Designing a nanobody against GroES

GroES is the bacterial co-chaperonin that caps the GroEL folding chamber. The site considered here is a patch of strands and loops that includes both ends of its chain.

Target sequence: MHVKPLNDRVVVKPKPREEKTKGGIFLPDTASKERPMEGEVIAVGPGRRADDGKLIPMSVKVGQHVLYAKYAGTEFKIDDEEYLILQEKDILGIIEGE

Starting nanobody: EVQLVESGGGLVQTGDSLRLSCAASGSSDTPTAMAWFRQAPGKQRELVARVNVLKRTTYADFAKVRFTISRDTAKQTVYLQMSSLRPEDTAVYYCAVWIGIKRYWGQGTQVTVSS

In silico complex, binder last:
């Protein structure tokens, strides 16, 4: 099954939640609630149509890592892998470098 | 039909290096990601490393220091350079590629590390 996002939607693969730091310390639940989520852009829609009919191009592309709003989007699974489909407005930023 | 051809496995000694290769063919679409997994006898298949279309990488903790993943987009080929091999690295190594969201597996190549 292959999902192609419509409009300004983006398919993101969420970064797995780390339970431990490098020193073996568990990350607390309250820290995860205060942090935006991280994920990899897997698929990108063609963009949103403005009221005047102009195509508003997407600001993200496949392969980028992004920060996105917690609780945003709709989860789904393909091949036992979890994905999330979001609107572009729920993407807070692009993670550059590492 | 997507086809994956793995190579580079074999029998080596502790401390040796080995380079695995996997070439993808049969699709005009560039893979969104390519990866290596491994499965030792009696264990679940586990990720070793993954590289995406922008060459961003993810490594399992055991691989971060000793293994390097890379890809050649022109050849649609992914490599795994394995250094300082240990007996616990003994496993069948599987190539995986994603075209869009769909994942494809290779048949695997055996890596055996003797004492």
């Amino acid at each position: 099954m292959h999902v192609k996002p419509l409009n300004d939607r983006v398919v993101v693969k969420p970064k797995p939640r780390e339970e431990k730091t490098k020193g073996g310390i568990f990350l607390p639940d309250t820290a995860s609630k205060e942090r935006p989520m991280e994920g990899e852009v897997i698929a990108v829609g063609p963009g949103r149509r403005a009221d005047d009919g102009k195509l508003i191009p997407m600001s993200v592309k496949v392969g980028q890592h992004v920060l996105y709003a917690k609780y945003a989007g709709t989860e789904f699974k393909i091949d036992d892998e979890e994905y999330l489909i979001l609107q572009e407005k729920d993407i807070l930023g692009i993670i550059e470098g590492e | 039909e997507v086809q994956l051809v793995e190579s580079g496995g074999g029998l080596v000694q502790t401390g040796d290096s080995l380079r695995l290769s996997c070439a993808a063919s049969g699709s005009s679409d560039t893979p969104t990601a390519m990866a290596w997994f491994r499965q030792a006898p009696g264990k679940q298949r586990e990720l070793v490393a993954r590289v995406n279309v922008l060459k961003r990488t993810t490594y399992a903790d055991f691989a971060k220091v000793r293994f390097t993943i890379s890809r050649d987009t022109a050849k649609q080929t992914v490599y795994l350079q394995m250094s300082s091999l240990r007996p616990e690295d003994t496993a069948v190594y599987y190539c995986a590629v994603w075209i869009g969201i769909k994942r494809y597996w290779g048949q695997g190549t055996q890596v055996t590390v003797s004492s």

All structures and all judgments of whether binding rises, falls or holds come from computation, not experiment. Numbering is sequential along each chain, with no antibody scheme.

The target offers a hydrophobic patch (V3, V11, I42, I78, Y83), the acids E40, D79 and E81, and a stretch from K61 to H65. The nanobody meets that stretch with T32 in CDR1 and residues 52 to 56 in CDR2, while its R50 pairs with target E40. Its CDR3 places I101 on the hydrophobic patch and W98 and R103 against target E81. Each candidate is compared with the parent, the best design so far, and all mutations are in the nanobody.

What does L54N/G100I/R103W do to the starting design? Result: it is a far poorer predicted binder, with no reliable pose. In the parent, L54 rests on target K61, G63 and Q64, G100 only grazes target H2 and I42, and R103 forms a salt bridge with target E81. Tryptophan cannot supply that charge, but the three mutations cannot be judged separately.

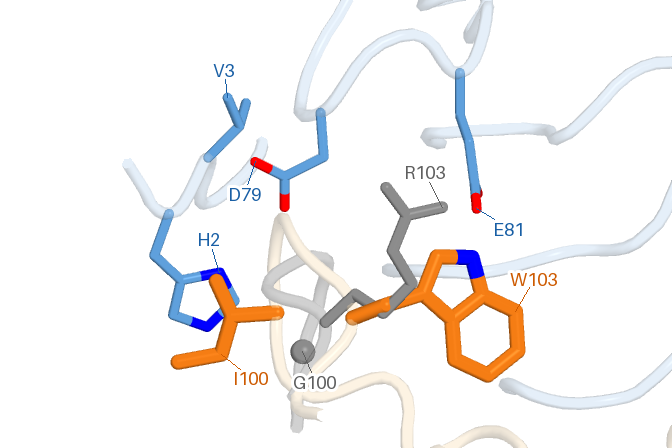
R103W and G100I, laid onto the parent's pose near target H2, V3, D79 and E81, with old side chains gray, new ones orange and target residues blue. Here and below, any dashes link polar atoms that lie close in one sampled model; the text goes by what most predictions agree on, which may be fewer bonds.

How does L54I, in CDR2, compare? Result: it comes out behind in the prediction. Isoleucine keeps leucine's contacts with target G63 and Q64 but loses K61. The two are equally large, so shape probably matters, with leucine branching farther from the backbone.

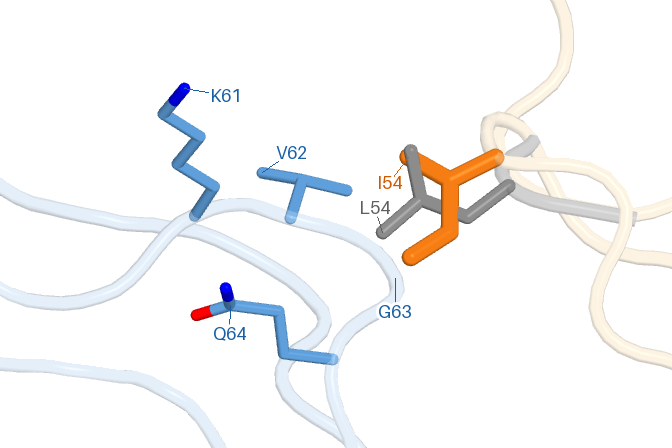
L54I beside target K61, V62, G63 and Q64.

What happens with G100N, in CDR3? Result: it is a better predicted binder and becomes the parent. Where glycine hardly met the target, asparagine lies against target H2 and hydrogen bonds to it through its own backbone. Having a side chain here may help settle the loop against the target's N-terminus.

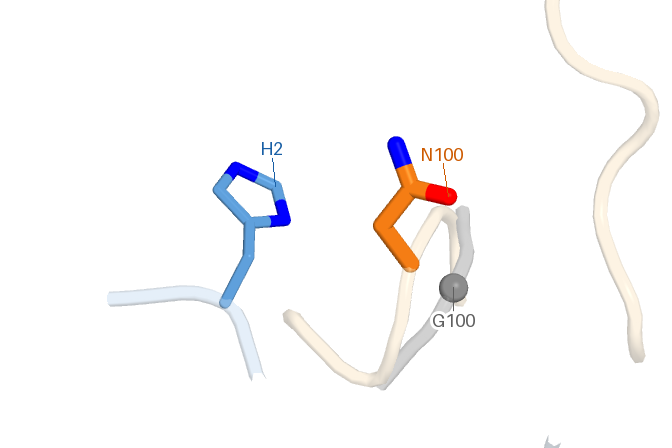
G100N beside target H2.

What about S28D/I101V/K102R on this new parent? Result: it is predicted to destabilize the complex. Position 28 has no lasting target contact either way, and arginine at 102 leans on target H2 as lysine did. Valine at 101 keeps target I42, I78 and Y83 but gives up V3 and V11, and nanobody R56 loses its hydrogen bond to the backbone of target G97. Either loss could contribute.

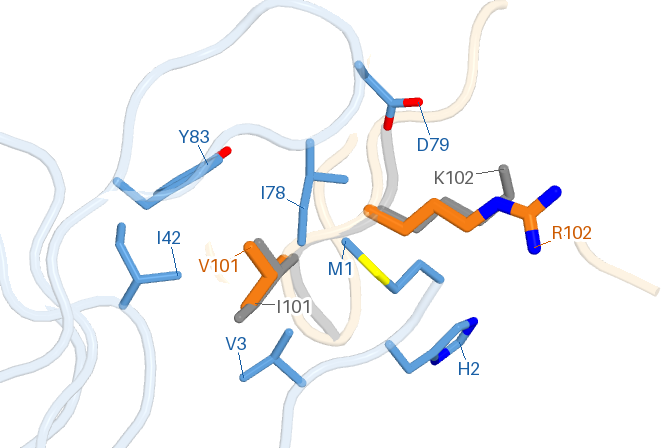
I101V and K102R among target M1, H2, V3, I42, I78, D79 and Y83.

How does R56Q/K102L/R103W fare? Result: it falls far behind in the prediction and finds no dependable pose. The parent's R56 hydrogen bonds to target H65 and the backbone of I95 and G97, K102 touches target H2, and R103 holds target D79 and E81. Removing three positive charges near an acidic surface is a plausible cause.

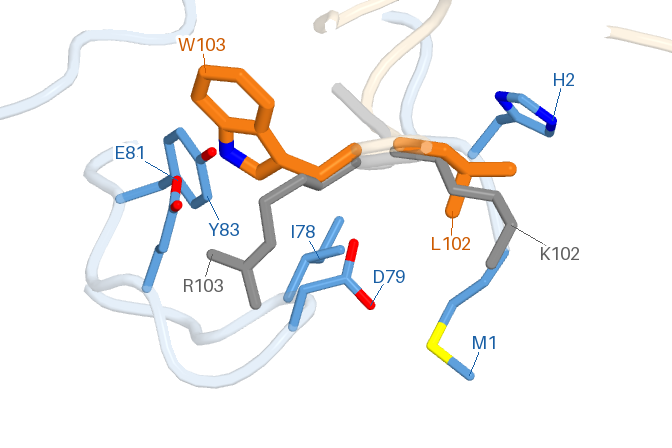
R103W and K102L, laid onto the parent's pose near target H2, D79 and E81.

What follows from T32V, in CDR1? Result: predicted binding is about unchanged, and the parent stays. Replacing a hydroxyl with a methyl keeps the contact with target V62 and adds I42, suitably nonpolar neighbors. Nanobody R56 loses its bond to target G97, however, which may offset that gain.

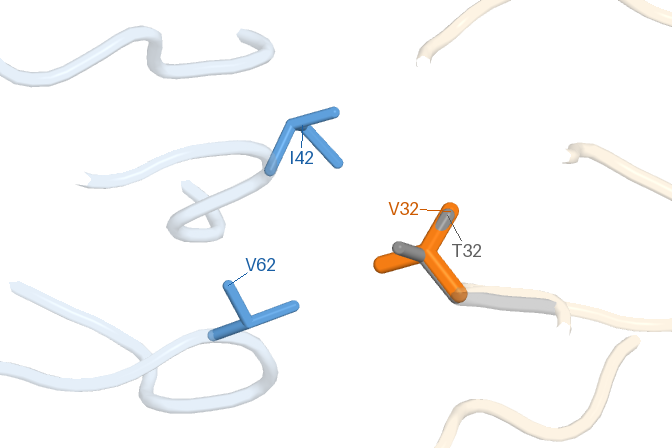
T32V beside target I42 and V62.

Does N100L change anything? Result: it comes out level in the prediction and is not kept. Leucine lacks the backbone hydrogen bond to target H2 but lies against both H2 and K4. Elsewhere, nanobody L54 gains target V62, and nanobody Y104 bonds to target H2. Asparagine's amide therefore seems dispensable.

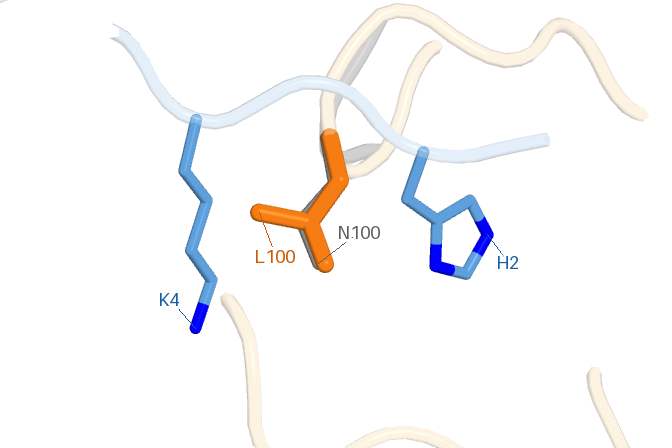
N100L beside target H2 and K4.

And R56K/I101S/Y104V? Result: it is predicted to destabilize the complex greatly, leaving the pose uncertain. Y104 only brushed target H2, whereas R56 had a hydrogen bond network and I101 covered the target's hydrophobic patch. Lysine has fewer hydrogen bond donors than arginine, and serine is small and polar, so either could be responsible.

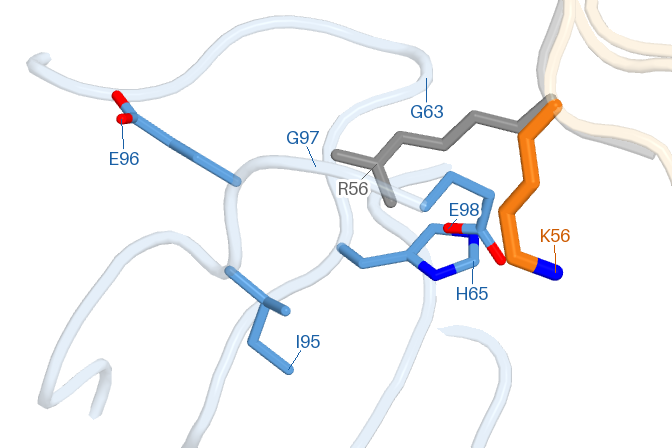
R56K, laid onto the parent's pose near target H65, I95, G97 and E98.

What does I101R do by itself? Result: it is a much poorer predicted binder that cannot be placed with confidence. The parent's isoleucine sits among target V3, V11, I42, I78 and Y83. A long, charged side chain probably neither fits there nor finds compensation for the water it must shed.

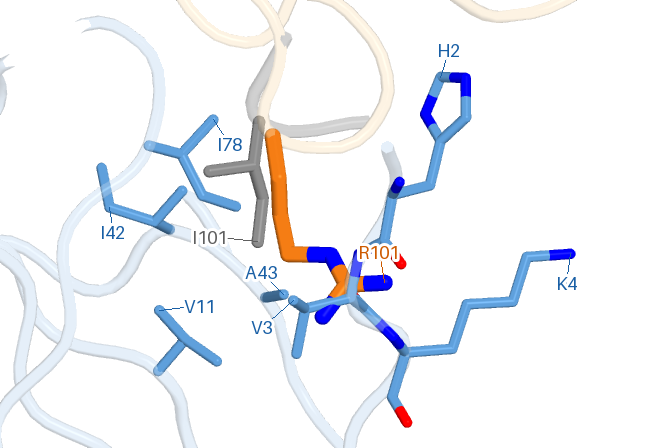
I101R, laid onto the parent's pose near target V3, V11, I42 and I78.

Where does R56K/I99V/R103Q land? Result: far behind in the prediction, without a trustworthy pose. I99 scarcely reached target H2, so suspicion falls on the arginines. Glutamine cannot reproduce the salt bridge to target E81, and lysine may not span target H65, I95 and G97, though neither effect is isolated.

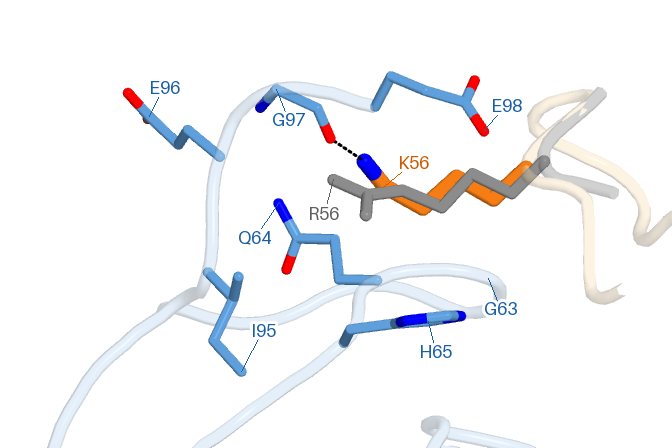
R56K near target H65, I95, G97 and E98.

What comes of T32W/L54S/R56Q? Result: it is predicted to destabilize the complex severely, and no clear pose emerges. Tryptophan adds bulk where threonine met target V62, serine removes most of the side chain lying on target K61, G63 and Q64, and glutamine shortens the reach toward target H65 and I95. All three disturb the same side of the interface.

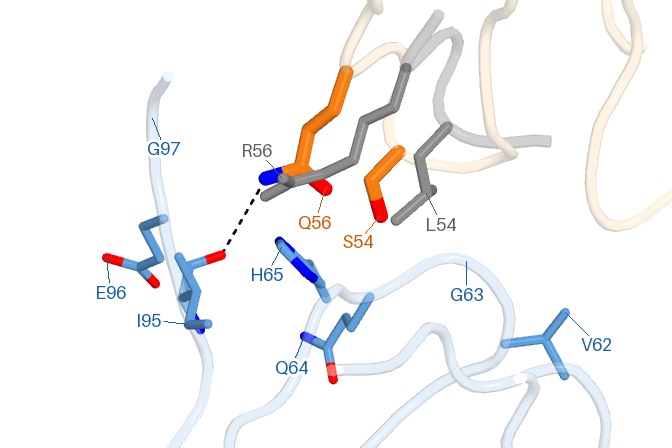
R56Q and L54S near target V62, G63, Q64, H65 and I95.

How about L54I/R56M/K102G? Result: it is a far poorer predicted binder, with no settled pose. L54I alone cost less, so the other mutations probably add to the damage. Methionine cannot make arginine's side-chain hydrogen bonds, and glycine removes the side chain that touched target H2 and may loosen CDR3.

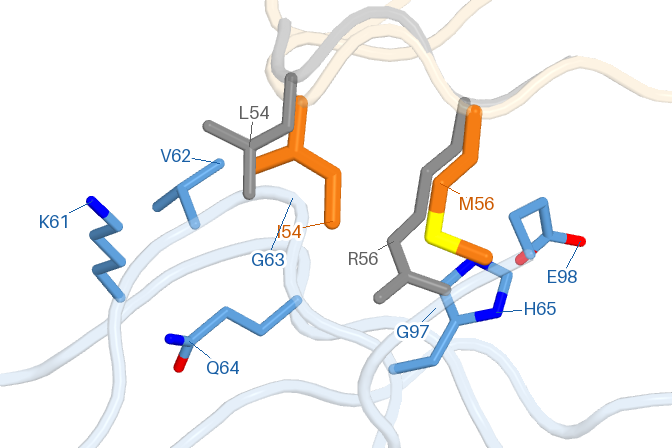
R56M and L54I, laid onto the parent's pose near target K61, Q64, H65 and G97.

What is the effect of I101T? Result: it comes out far behind in the prediction and has no reliable pose. Threonine branches like isoleucine, but is smaller and brings a hydroxyl to the patch around target I78 and Y83. Together with I101R, this suggests that the patch rejects polar groups, charged or not.

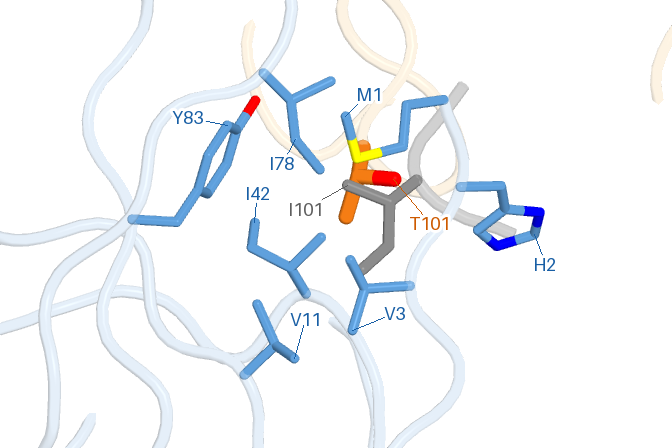
I101T among target V3, V11, I42, I78 and Y83.

What does K102R do alone? Result: it is about as good a predicted binder as the parent, which is retained. The contact moves from target H2 to M1, and nanobody L54 picks up target V62. Either long, positive side chain appears acceptable.

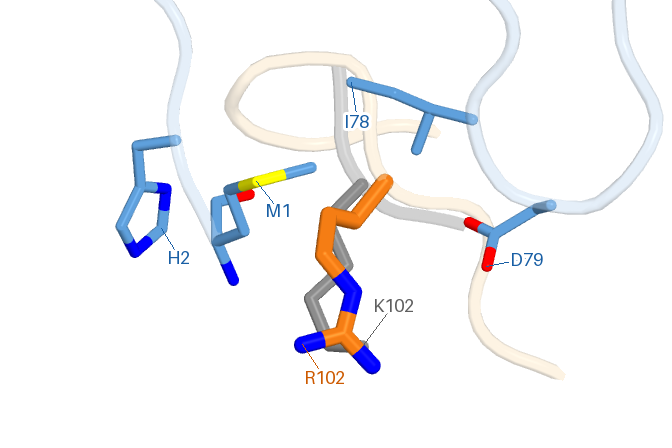
K102R near target M1, H2, I78 and D79.

How does S28D/T32V/I101V compare? Result: it is predicted to stabilize the complex and becomes the parent. D28 makes no lasting target contact, while V32 meets target I42 as well as V62. V101 gives up target V3, V11 and I42, but keeps I78 and Y83 and bonds to Y83 through its own backbone. Nanobody D29 gains a hydrogen bond to target H2, N100 now touches target V3 and bonds to its backbone, and R56 loses target G97.

T32V alone was neutral, and the other two mutations fell behind when paired with K102R. The gain thus seems to belong to the combination, perhaps because V32 and N100 take over surface that residue 101 vacates.

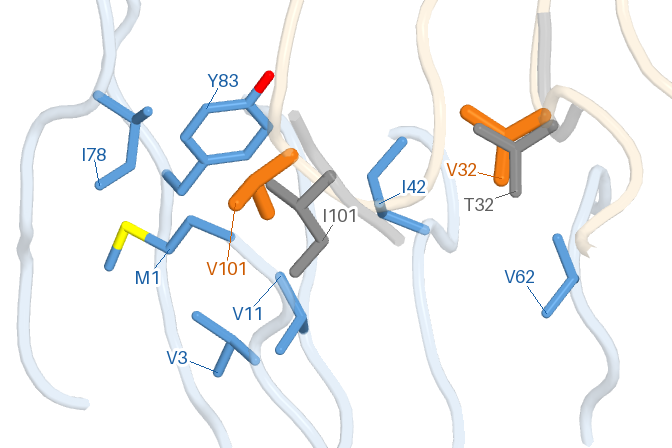
I101V and T32V among target V3, V11, I42, V62, I78 and Y83.

What does R103H do to this parent? Result: it is a poorer predicted binder. Arginine had a salt bridge to target E81 and backbone-mediated hydrogen bonds with D79, whereas histidine only hydrogen bonds to E81. Nanobody W98 also stops resting on E81, though K102 gains target M1. A shorter, mostly neutral side chain seems less suited to this acidic spot.

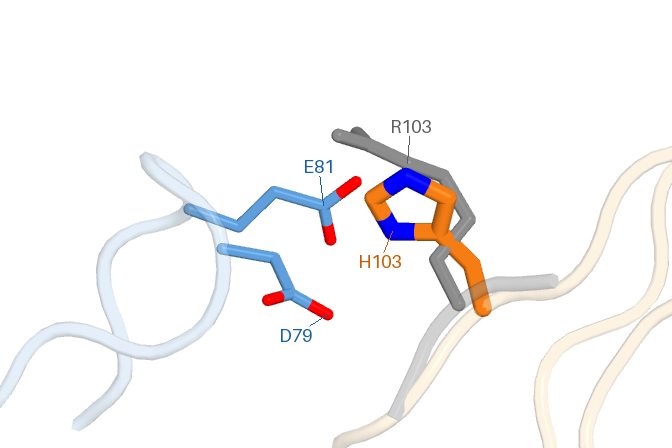
R103H beside target D79 and E81.

What about R50L/R56K/V101L? Result: it is predicted to destabilize the complex greatly, with no convincing pose. Leucine at 50 cannot form the salt bridge to target E40. Lysine replaces an arginine that now pairs with target E98 besides bonding to H65 and I95, and leucine at 101 changes the shape presented to target I78 and Y83. Their individual costs are unknown.

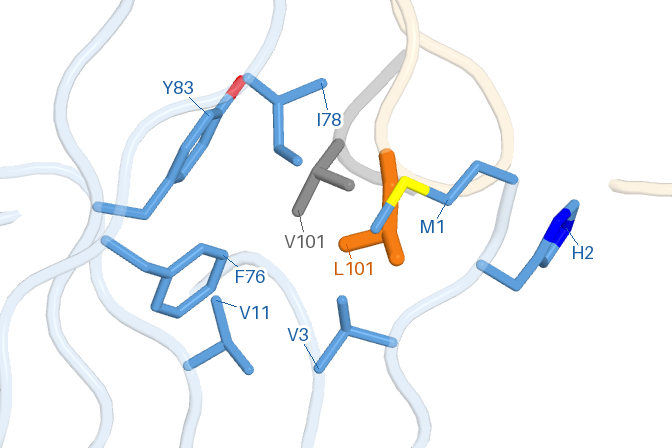
V101L, laid onto the parent's pose near target V3, V11, I78 and Y83.

How does V32Y/N100Q/R103L fare? Result: it trails far behind in the prediction, its pose unresolved. Tyrosine may crowd target I42 and V62, glutamine lengthens the side chain fitted against target H2 and V3, and leucine gives up the charge facing target E81. Any of these could matter.

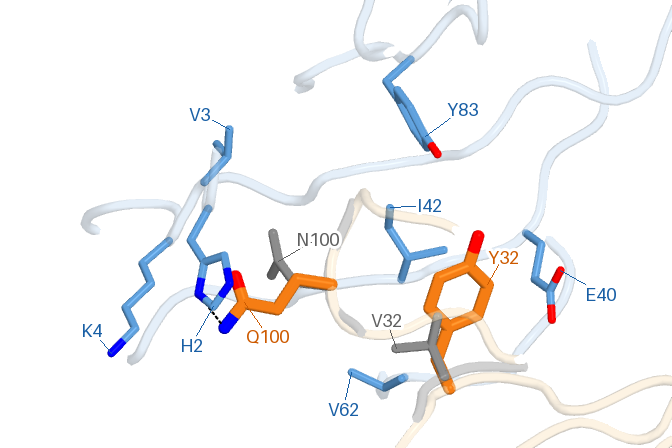
N100Q and V32Y near target H2, V3, I42 and V62.

What happens with R50I? Result: it is a far poorer predicted binder and yields no dependable pose. Arginine's one steady contact was its salt bridge with target E40, which isoleucine cannot make. That pairing probably helps anchor CDR2, consistent with the large loss in the candidate carrying R50L.

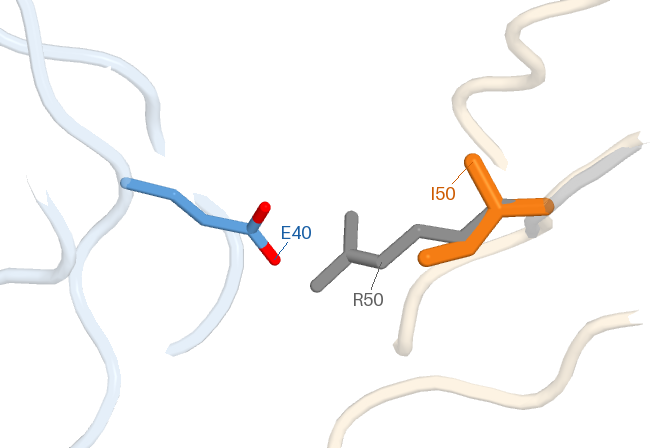
R50I, laid onto the parent's pose beside target E40.

The best design overall carries S28D/T32V/G100N/I101V. It is a far better predicted binder than the start, although its modelled interface is only moderately certain.

Final nanobody: EVQLVESGGGLVQTGDSLRLSCAASGSDDTPVAMAWFRQAPGKQRELVARVNVLKRTTYADFAKVRFTISRDTAKQTVYLQMSSLRPEDTAVYYCAVWINVKRYWGQGTQVTVSS

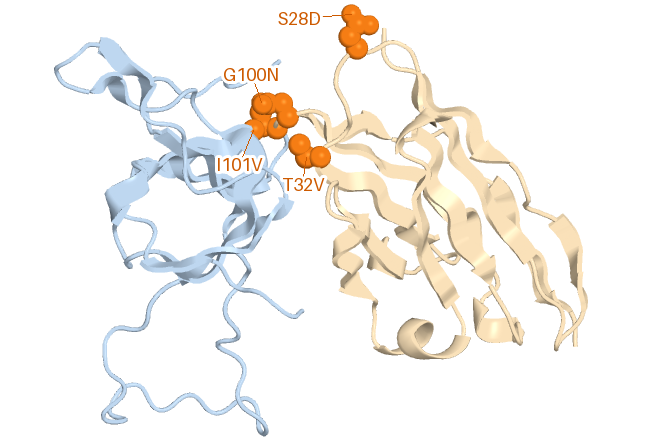
The final complex, with the target pale blue, the nanobody pale orange and side chains that differ from the start as orange spheres.

So what does this target want? The predictions favor arginines facing its acids: nanobody R50 at target E40, and R103 at target D79 and E81. They also favor keeping R56 by target H65, I95 and E98, though it was only ever changed alongside other residues. Nanobody N52 and W98 hydrogen bond to target E40 and E81 respectively, but were never varied.

On the nonpolar surfaces, the predictions favor a compact, branched hydrocarbon at nanobody position 101: isoleucine, or valine in company with V32 and D28. Leucine is preferred to isoleucine at 54. Asparagine or leucine suits position 100, against target H2, and lysine or arginine suits 102. The predictions argue against polar side chains at 101 and against giving up arginine at 50 or 103, with weaker evidence, from combined mutations only, against bulky aromatics at 32.